# A nanobody against a bacterial CdiI immunity protein

The nanobody covers a mostly helical surface of a bacterial CdiI immunity protein domain-containing protein. Two helical stretches, distant in sequence, form a largely nonpolar patch, bordered by an aspartate and a loop glutamate. All structures and binding effects described here are computed and have yet to be checked by experiment.

Target sequence: MHADSLARELAGLISDYLVGELDFGSFEQAFVGLTWNAHQLGDASLDEVVKDIEHALVQSRAHVFNETEFRRWLTDALHKLAVRT

Starting nanobody: EVQLVESGGGLVQTGDSLRLSCAASGSGVFILLEAWFRQAPGKQRELVARVTATGILRYADFAKVRFTISRDTAKQTVYLQMSSLRPEDTAVYYCAVKTLDGWYWGQGTQVTVSS

Here is the predicted structure of the unmutated complex.
């Protein structure tokens, strides 16, 4: 899988969450399945986005982030992914 | 910036089919979903159908059986296939896209269905 293809799939996944088509658990499950091996692509900007989302998931599970903060992190991630194209 | 241009509207008779097209242009903006809305005289604008970035489709109840939304990503075009048209489908139909900055709207195309 090319880094650009993964970035597009990840942007779509984030978009589905933000428009209400996915709940938190479904998003997390799909994100892990999509990105578990992303580091091996060697794309630093994509790695940064993946790590940001991982952090947001951890903080949300720990109840450190509320929904507004989680959505802000996802929005920022989507902006970074959109710049690639 | 996203610019949207609808086409395909017109005057048809009850029972006819009609295909609306929406050509999108612009860059630098991620589109979260694409949609068709309609507005009849004296009524509020209402959703007809939408498709997400990953292809998830949703339809208004009145459209579920008779209308189909589809997307041609290569042409940056969204379609609304309308069949079994009725006089109550008479409206201006608007193409719309939702972005992180909000909604962008086309100018609309008139659909008039006579008995």
């Amino acid at each position: 899988m090319h880094a650009d293809s993964l970035a597009r799939e990840l942007a779509g996944l984030i978009s589905d969450y933000l428009v209400g088509e996915l709940d938190f658990g479904s998003f997390e499950q799909a994100f892990v399945g999509l990105t578990w091996n992303a580091h091996q692509l060697g794309d630093a900007s994509l790695d940064e986005v993946v790590k940001d989302i991982e952090h947001a998931l951890v903080q949300s599970r720990a109840h450190v982030f509320n929904e507004t903060e989680f959505r802000r992190w996802l929005t920022d991630a989507l902006h970074k992914l959109a710049v690639r194209t | 910036e996203v610019q949207l241009v609808e086409s395909g509207g017109g005057l048809v008779q009850t029972g006819d089919s009609l295909r609306l097209s929406c050509a999108a242009s612009g860059s630098g903006v991620f589109i979260l979903l694409e949609a068709w809305f309609r507005q009849a005289p004296g009524k509020q604008r209402e959703l007809v159908a939408r498709v997400t970035a990953t292809g998830i489709l949703r339809y208004a109840d009145f459209a579920k059986v008779r209308f189909t939304i589809s997307r041609d990503t290569a042409k940056q075009t969204v379609y609304l296939q309308m069949s079994s048209l009725r006089p109550e489908d008479t409206a201006v139909y608007y193409c719309a896209v939702k972005t992180l900055d909000g909604w962008y709207w086309g100018q609309g195309t008139q659909v008039t269905v006579s008995s």

Residues are numbered sequentially along each chain, without an antibody numbering scheme. Mutations are always in the nanobody, and each mutant is compared with the baseline, the best design up to that point.

## CDR1 and CDR2 along the N-terminal helix

The first mutant combines F30Y in CDR1 with T54K in CDR2. F30 rests on target A11, S15 and L78, while T54 lies against target G12 and D16 and hydrogen-bonds to D16. Predicted affinity is lower. Y30 keeps the phenylalanine's contacts, K54 trades the hydrogen bond for a salt bridge to target E9, and nanobody T52 now packs against target E21. The exposed salt bridge may be a poor replacement for the bond to D16.

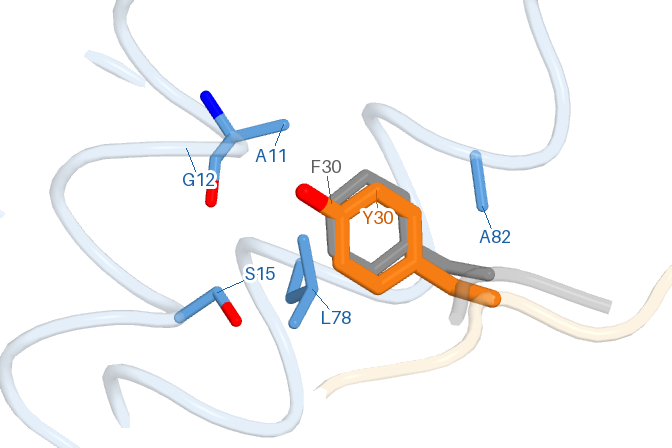
F30Y beside target A11, S15, L78 and A82, with the old side chain gray, the new one orange and target residues blue. The close-ups each come from a single predicted structure, whose polar contacts are dashed; only those that persist from model to model count as bonds in the text.

L32N and A53D alter a leucine that covers target S15 and V19, with a backbone hydrogen bond to S15, and an alanine that grazes S15. The mutant is far less likely to bind, by the model, which cannot place it with confidence. Asparagine probably suits the nonpolar V19 poorly, and aspartate may be repelled by target D16.

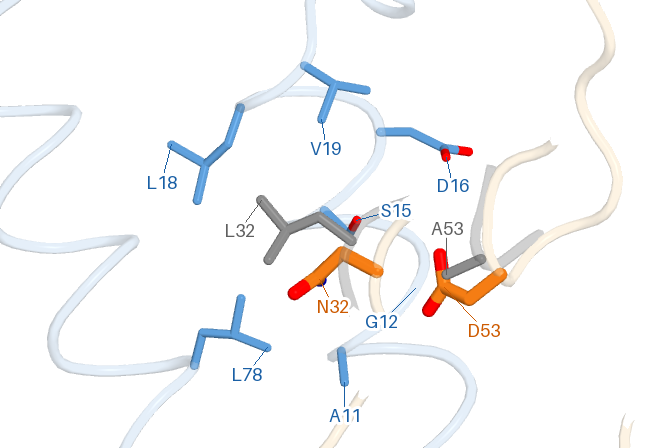
L32N and A53D, overlaid on the baseline pose, near target S15, D16 and V19.

F30L shrinks the ring lying on target A11, S15 and L78, and A53G removes the methyl group near S15. Predicted affinity is essentially unchanged. L30 shifts to target L78, H79 and A82, the backbones of G53 and T54 bond to target D16, and T52 meets target E21. These gains seem to offset the loss of the L32 backbone bond and of L100's contact with target L78.

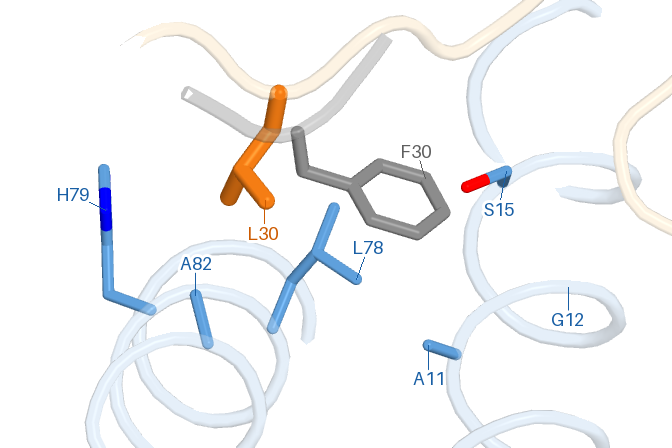
F30L among target A11, S15, L78, H79 and A82.

L33I changes a leucine touching target V19, and R58W replaces an arginine that forms a salt bridge with target E21. The pair is computed to be unfavorable. I33 still touches V19, but W58 finds no stable partner and the L32 backbone bond disappears. The missing charge pair is the likelier cause.

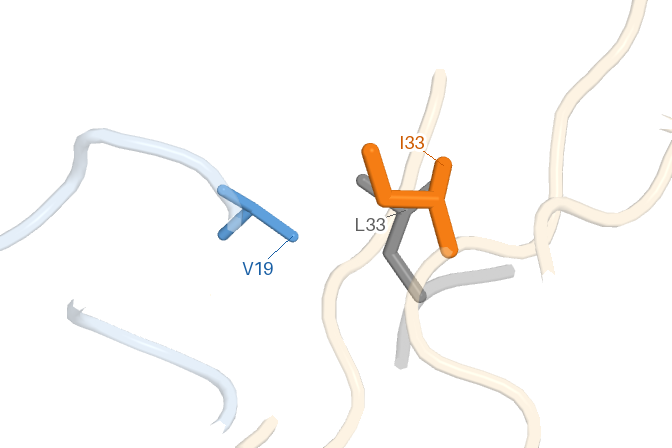
L33I next to target V19.

L32G removes the side chain covering target S15 and V19, while T54I removes the hydroxyl bonded to target D16. Predicted affinity falls sharply, and no reliable pose emerges. Glycine would leave a gap over the nonpolar patch and isoleucine cannot satisfy the carboxylate, so either could be responsible.

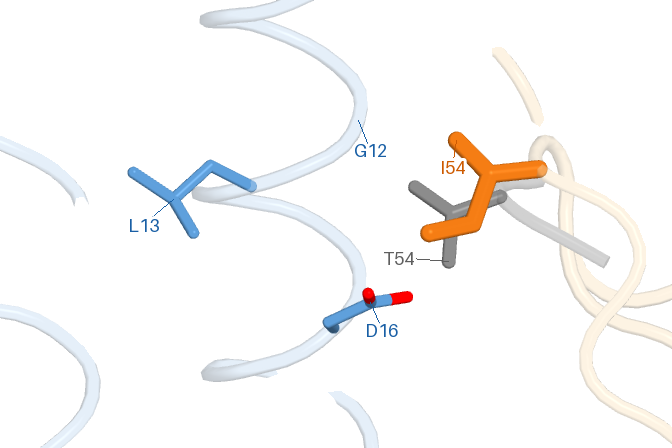
T54I, overlaid on the baseline pose, with target G12, L13 and D16.

## The acidic edge and the C-terminal helix

I56N replaces a CDR2 residue lying against target E21. It comes with L100Q in CDR3, where the leucine sits on target T75, L78 and H79. By the model, binding becomes much less likely, and the placement is uncertain. Both mutations turn hydrocarbon side chains into amides, which probably gain less from burial.

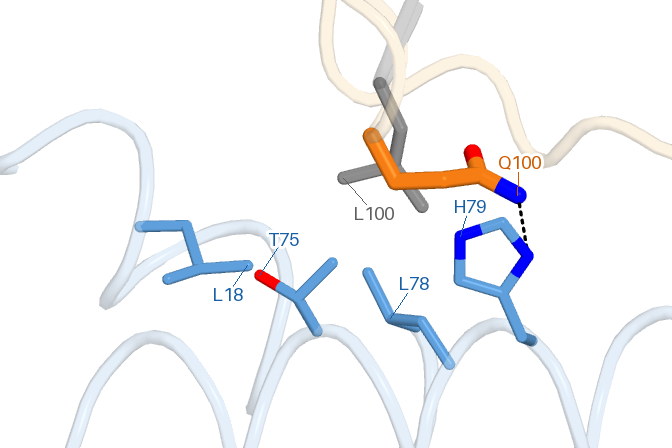
L100Q facing target L18, T75, L78 and H79.

T52H and A53Q enlarge neighboring CDR2 residues: T52 hydrogen-bonds to target D16, and A53 lightly touches target S15. This combination is computed to be strongly unfavorable and yields no dependable pose. The loop runs close to the helix here and may lack room for larger side chains.

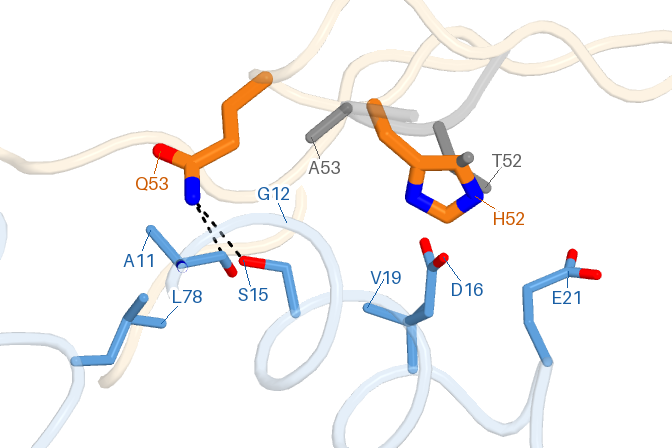
T52H and A53Q near target S15, D16, V19 and E21.

T54S trims the threonine that contacts target G12 and bonds to D16, and R58T removes the arginine paired with target E21. The mutant has lower predicted affinity. S54 keeps the hydrogen bond but packs only on G12, and T58 hardly reaches E21. Nanobody F30 and L32 also lose, respectively, their packing and backbone bond to target S15. As with R58W, the lost salt bridge is a plausible cause.

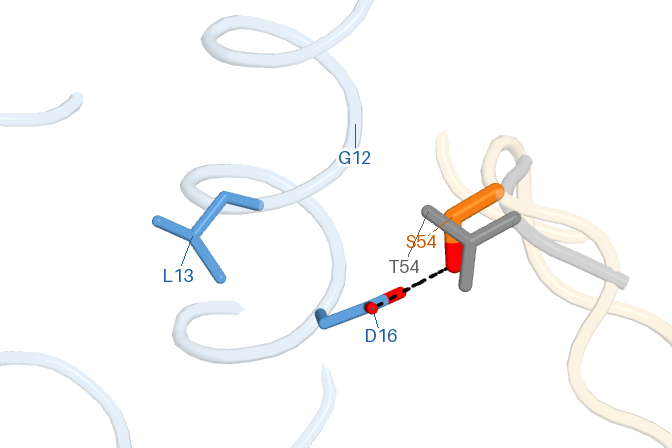
T54S beside target G12, L13 and D16.

## Around target S15 and V19

A53S adds a hydroxyl to the alanine grazing target S15, and K98E reverses the charge of a CDR3 residue with no steady target contact. The mutant is more likely to bind, by the model, and becomes the baseline. S53 only brushes S15 and E98 only brushes target V19, while F30's packing on S15 and L32's backbone bond are lost. The contacts do not explain the gain.

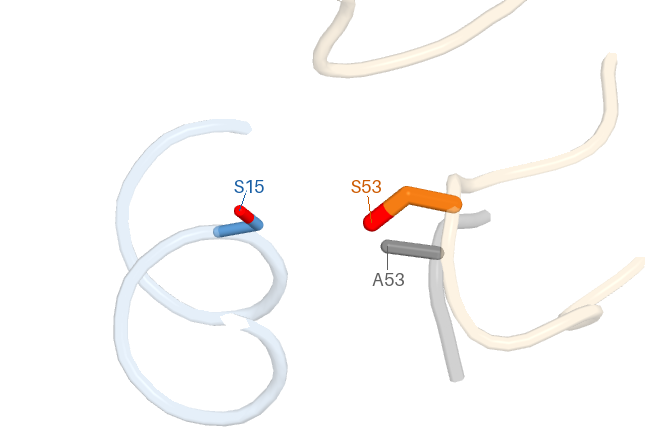
A53S next to target S15.

F30Y is now paired with L32M. In this baseline F30 packs only on target L78, and L32 on target S15 and V19. Predicted affinity rises, and both mutations are carried forward. Y30 spans target A11, S15, L78 and A82, M32 adds target L18 and L78 to the leucine's contacts, and S53 hydrogen-bonds to S15. Flexible methionine appears to reach farther between the helices. F30Y was also in a less favorable mutant with T54K, so its own contribution is unresolved.

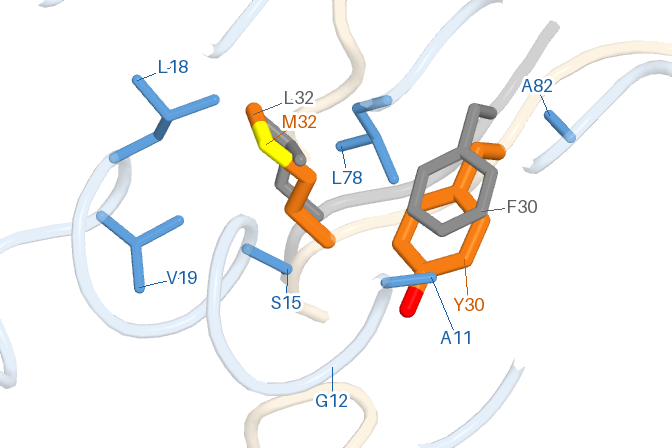
F30Y and L32M over target A11, S15, L18, V19, L78 and A82.

L33W enlarges the residue on target V19, while L100P replaces the leucine on target T75, L78 and H79. The model makes this mutant less likely to bind. W33 gains no new partner, P100 loses T75, and Y30 loses target A82. Nanobody D101 forms a hydrogen bond to H79, which apparently does not compensate for the thinner packing.

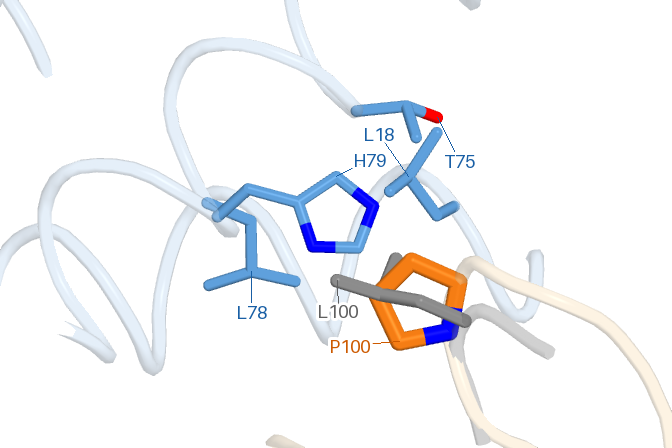
L100P against target L18, T75, L78 and H79.

V29I changes a CDR1 residue with no lasting target contact, and M32F replaces the methionine on target S15, L18, V19 and L78. Predicted affinity is much lower. I29 stays out of the interface, F32 misses L18, Y30 loses target A82 and L100 loses target T75. The rigid ring may fit poorly between the helices and displace its neighbors.

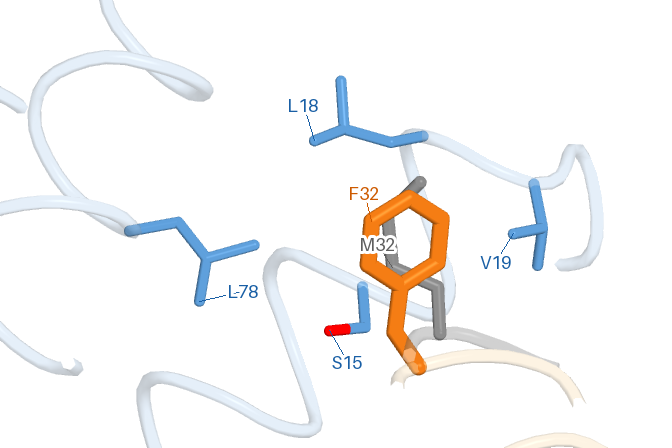
M32F among target S15, L18, V19 and L78.

## Target E21 and the nonpolar patch

T52V replaces a threonine that now only skims target D16, V19 and E21, and R58L removes the arginine bridging to E21. Together they are computed to be unfavorable. V52 packs more closely on those residues, but L58 makes no stable contact and S53 loses its bond to target S15. Every replacement of R58 gives up the salt bridge and accompanies lower predicted affinity, suggesting that the charge matters.

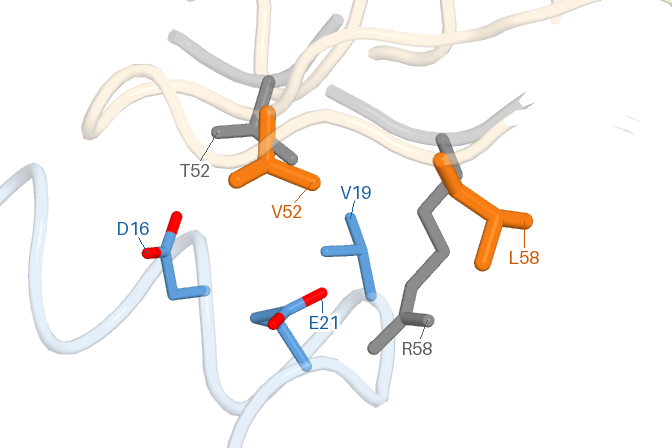
T52V and R58L near target D16, V19 and E21.

Y30H and L100N alter the tyrosine on target A11, S15, L78 and A82 and the leucine on target T75, L78 and H79. Binding is far less likely, by the model, and no pose is well supported. Smaller, more polar side chains on both sides of L78 probably leave it poorly covered.

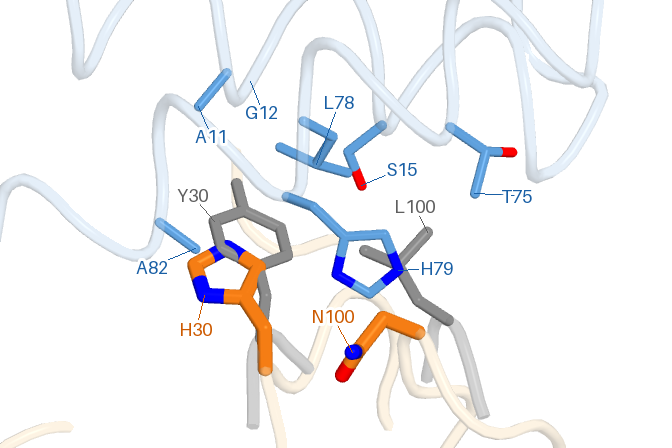
Y30H and L100N, overlaid on the baseline pose, around target A11, S15, T75, L78, H79 and A82.

L33I, at the contact with target V19, is combined with E34M, at a CDR1 position without steady target contact. The pair is computed to be favorable and enters the baseline. I33 keeps V19 and M34 stays off the target, while Y30 loses target A82 and S53 its bond to target S15. These contacts leave the gain unexplained. Removing a negative charge may help near an acidic surface, although the earlier gain with K98E argues against a simple net-charge rule.

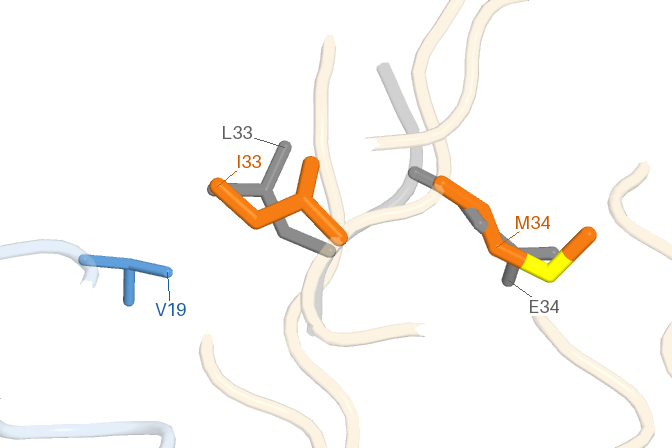
L33I and E34M, with target V19.

I33P replaces the isoleucine on target V19, and L100Y puts a larger ring in place of the leucine on target T75, L78 and H79. Predicted affinity drops steeply, with no trustworthy pose. Proline may distort CDR1, and tyrosine may be too bulky for the leucine's site.

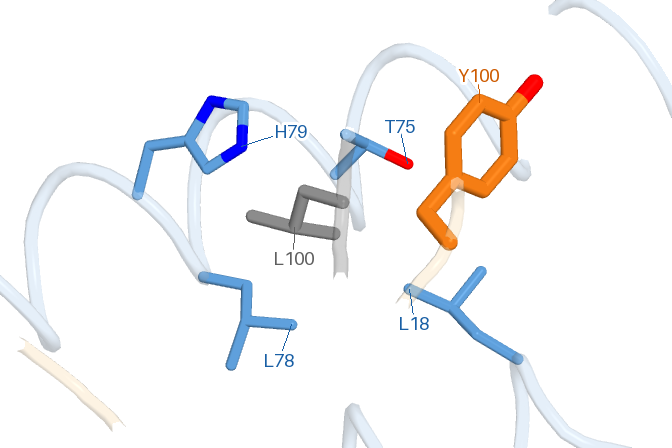
L100Y beside target L18, T75, L78 and H79.

## What the predictions favor

The best design carries F30Y, L32M, L33I, E34M, A53S and K98E. It has a confidently modelled interface and much higher predicted affinity than the starting nanobody.

Final nanobody: EVQLVESGGGLVQTGDSLRLSCAASGSGVYIMIMAWFRQAPGKQRELVARVTSTGILRYADFAKVRFTISRDTAKQTVYLQMSSLRPEDTAVYYCAVETLDGWYWGQGTQVTVSS

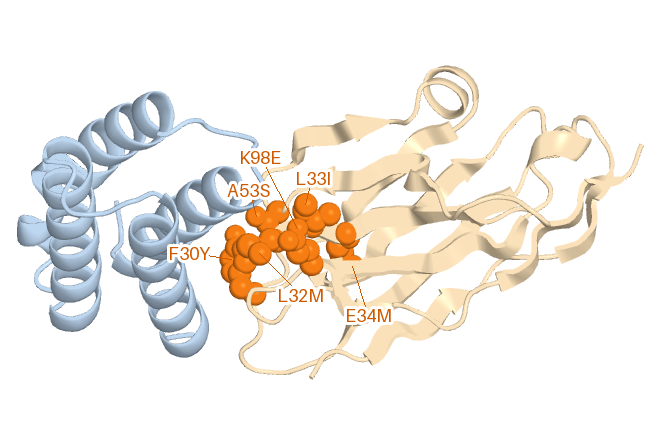
The final complex, with the target pale blue, the nanobody pale orange and side chains that differ from the start as orange spheres.

Because the mutations come in pairs, preferences at single positions remain inferences. The predictions favor nonpolar coverage of both target helices. This comes from a large side chain such as Y30 over target A11, S15 and L78, a flexible M32 reaching target L18 and V19, an aliphatic I33 on V19, and L100 on target T75, L78 and H79. Mutants with glycine, asparagine or phenylalanine at nanobody position 32, or with any tested replacement of L100, all fare worse in the model.

At the acidic edge, the model favors keeping R50 and R58 paired with target E21, I56 packed against it, and the hydroxyl of T54 bonded to target D16. Small residues suit nanobody positions 52 and 53. The changes to avoid are bulk or negative charge in that part of CDR2, loss of the positive charge at position 58, and amide side chains over the nonpolar patch.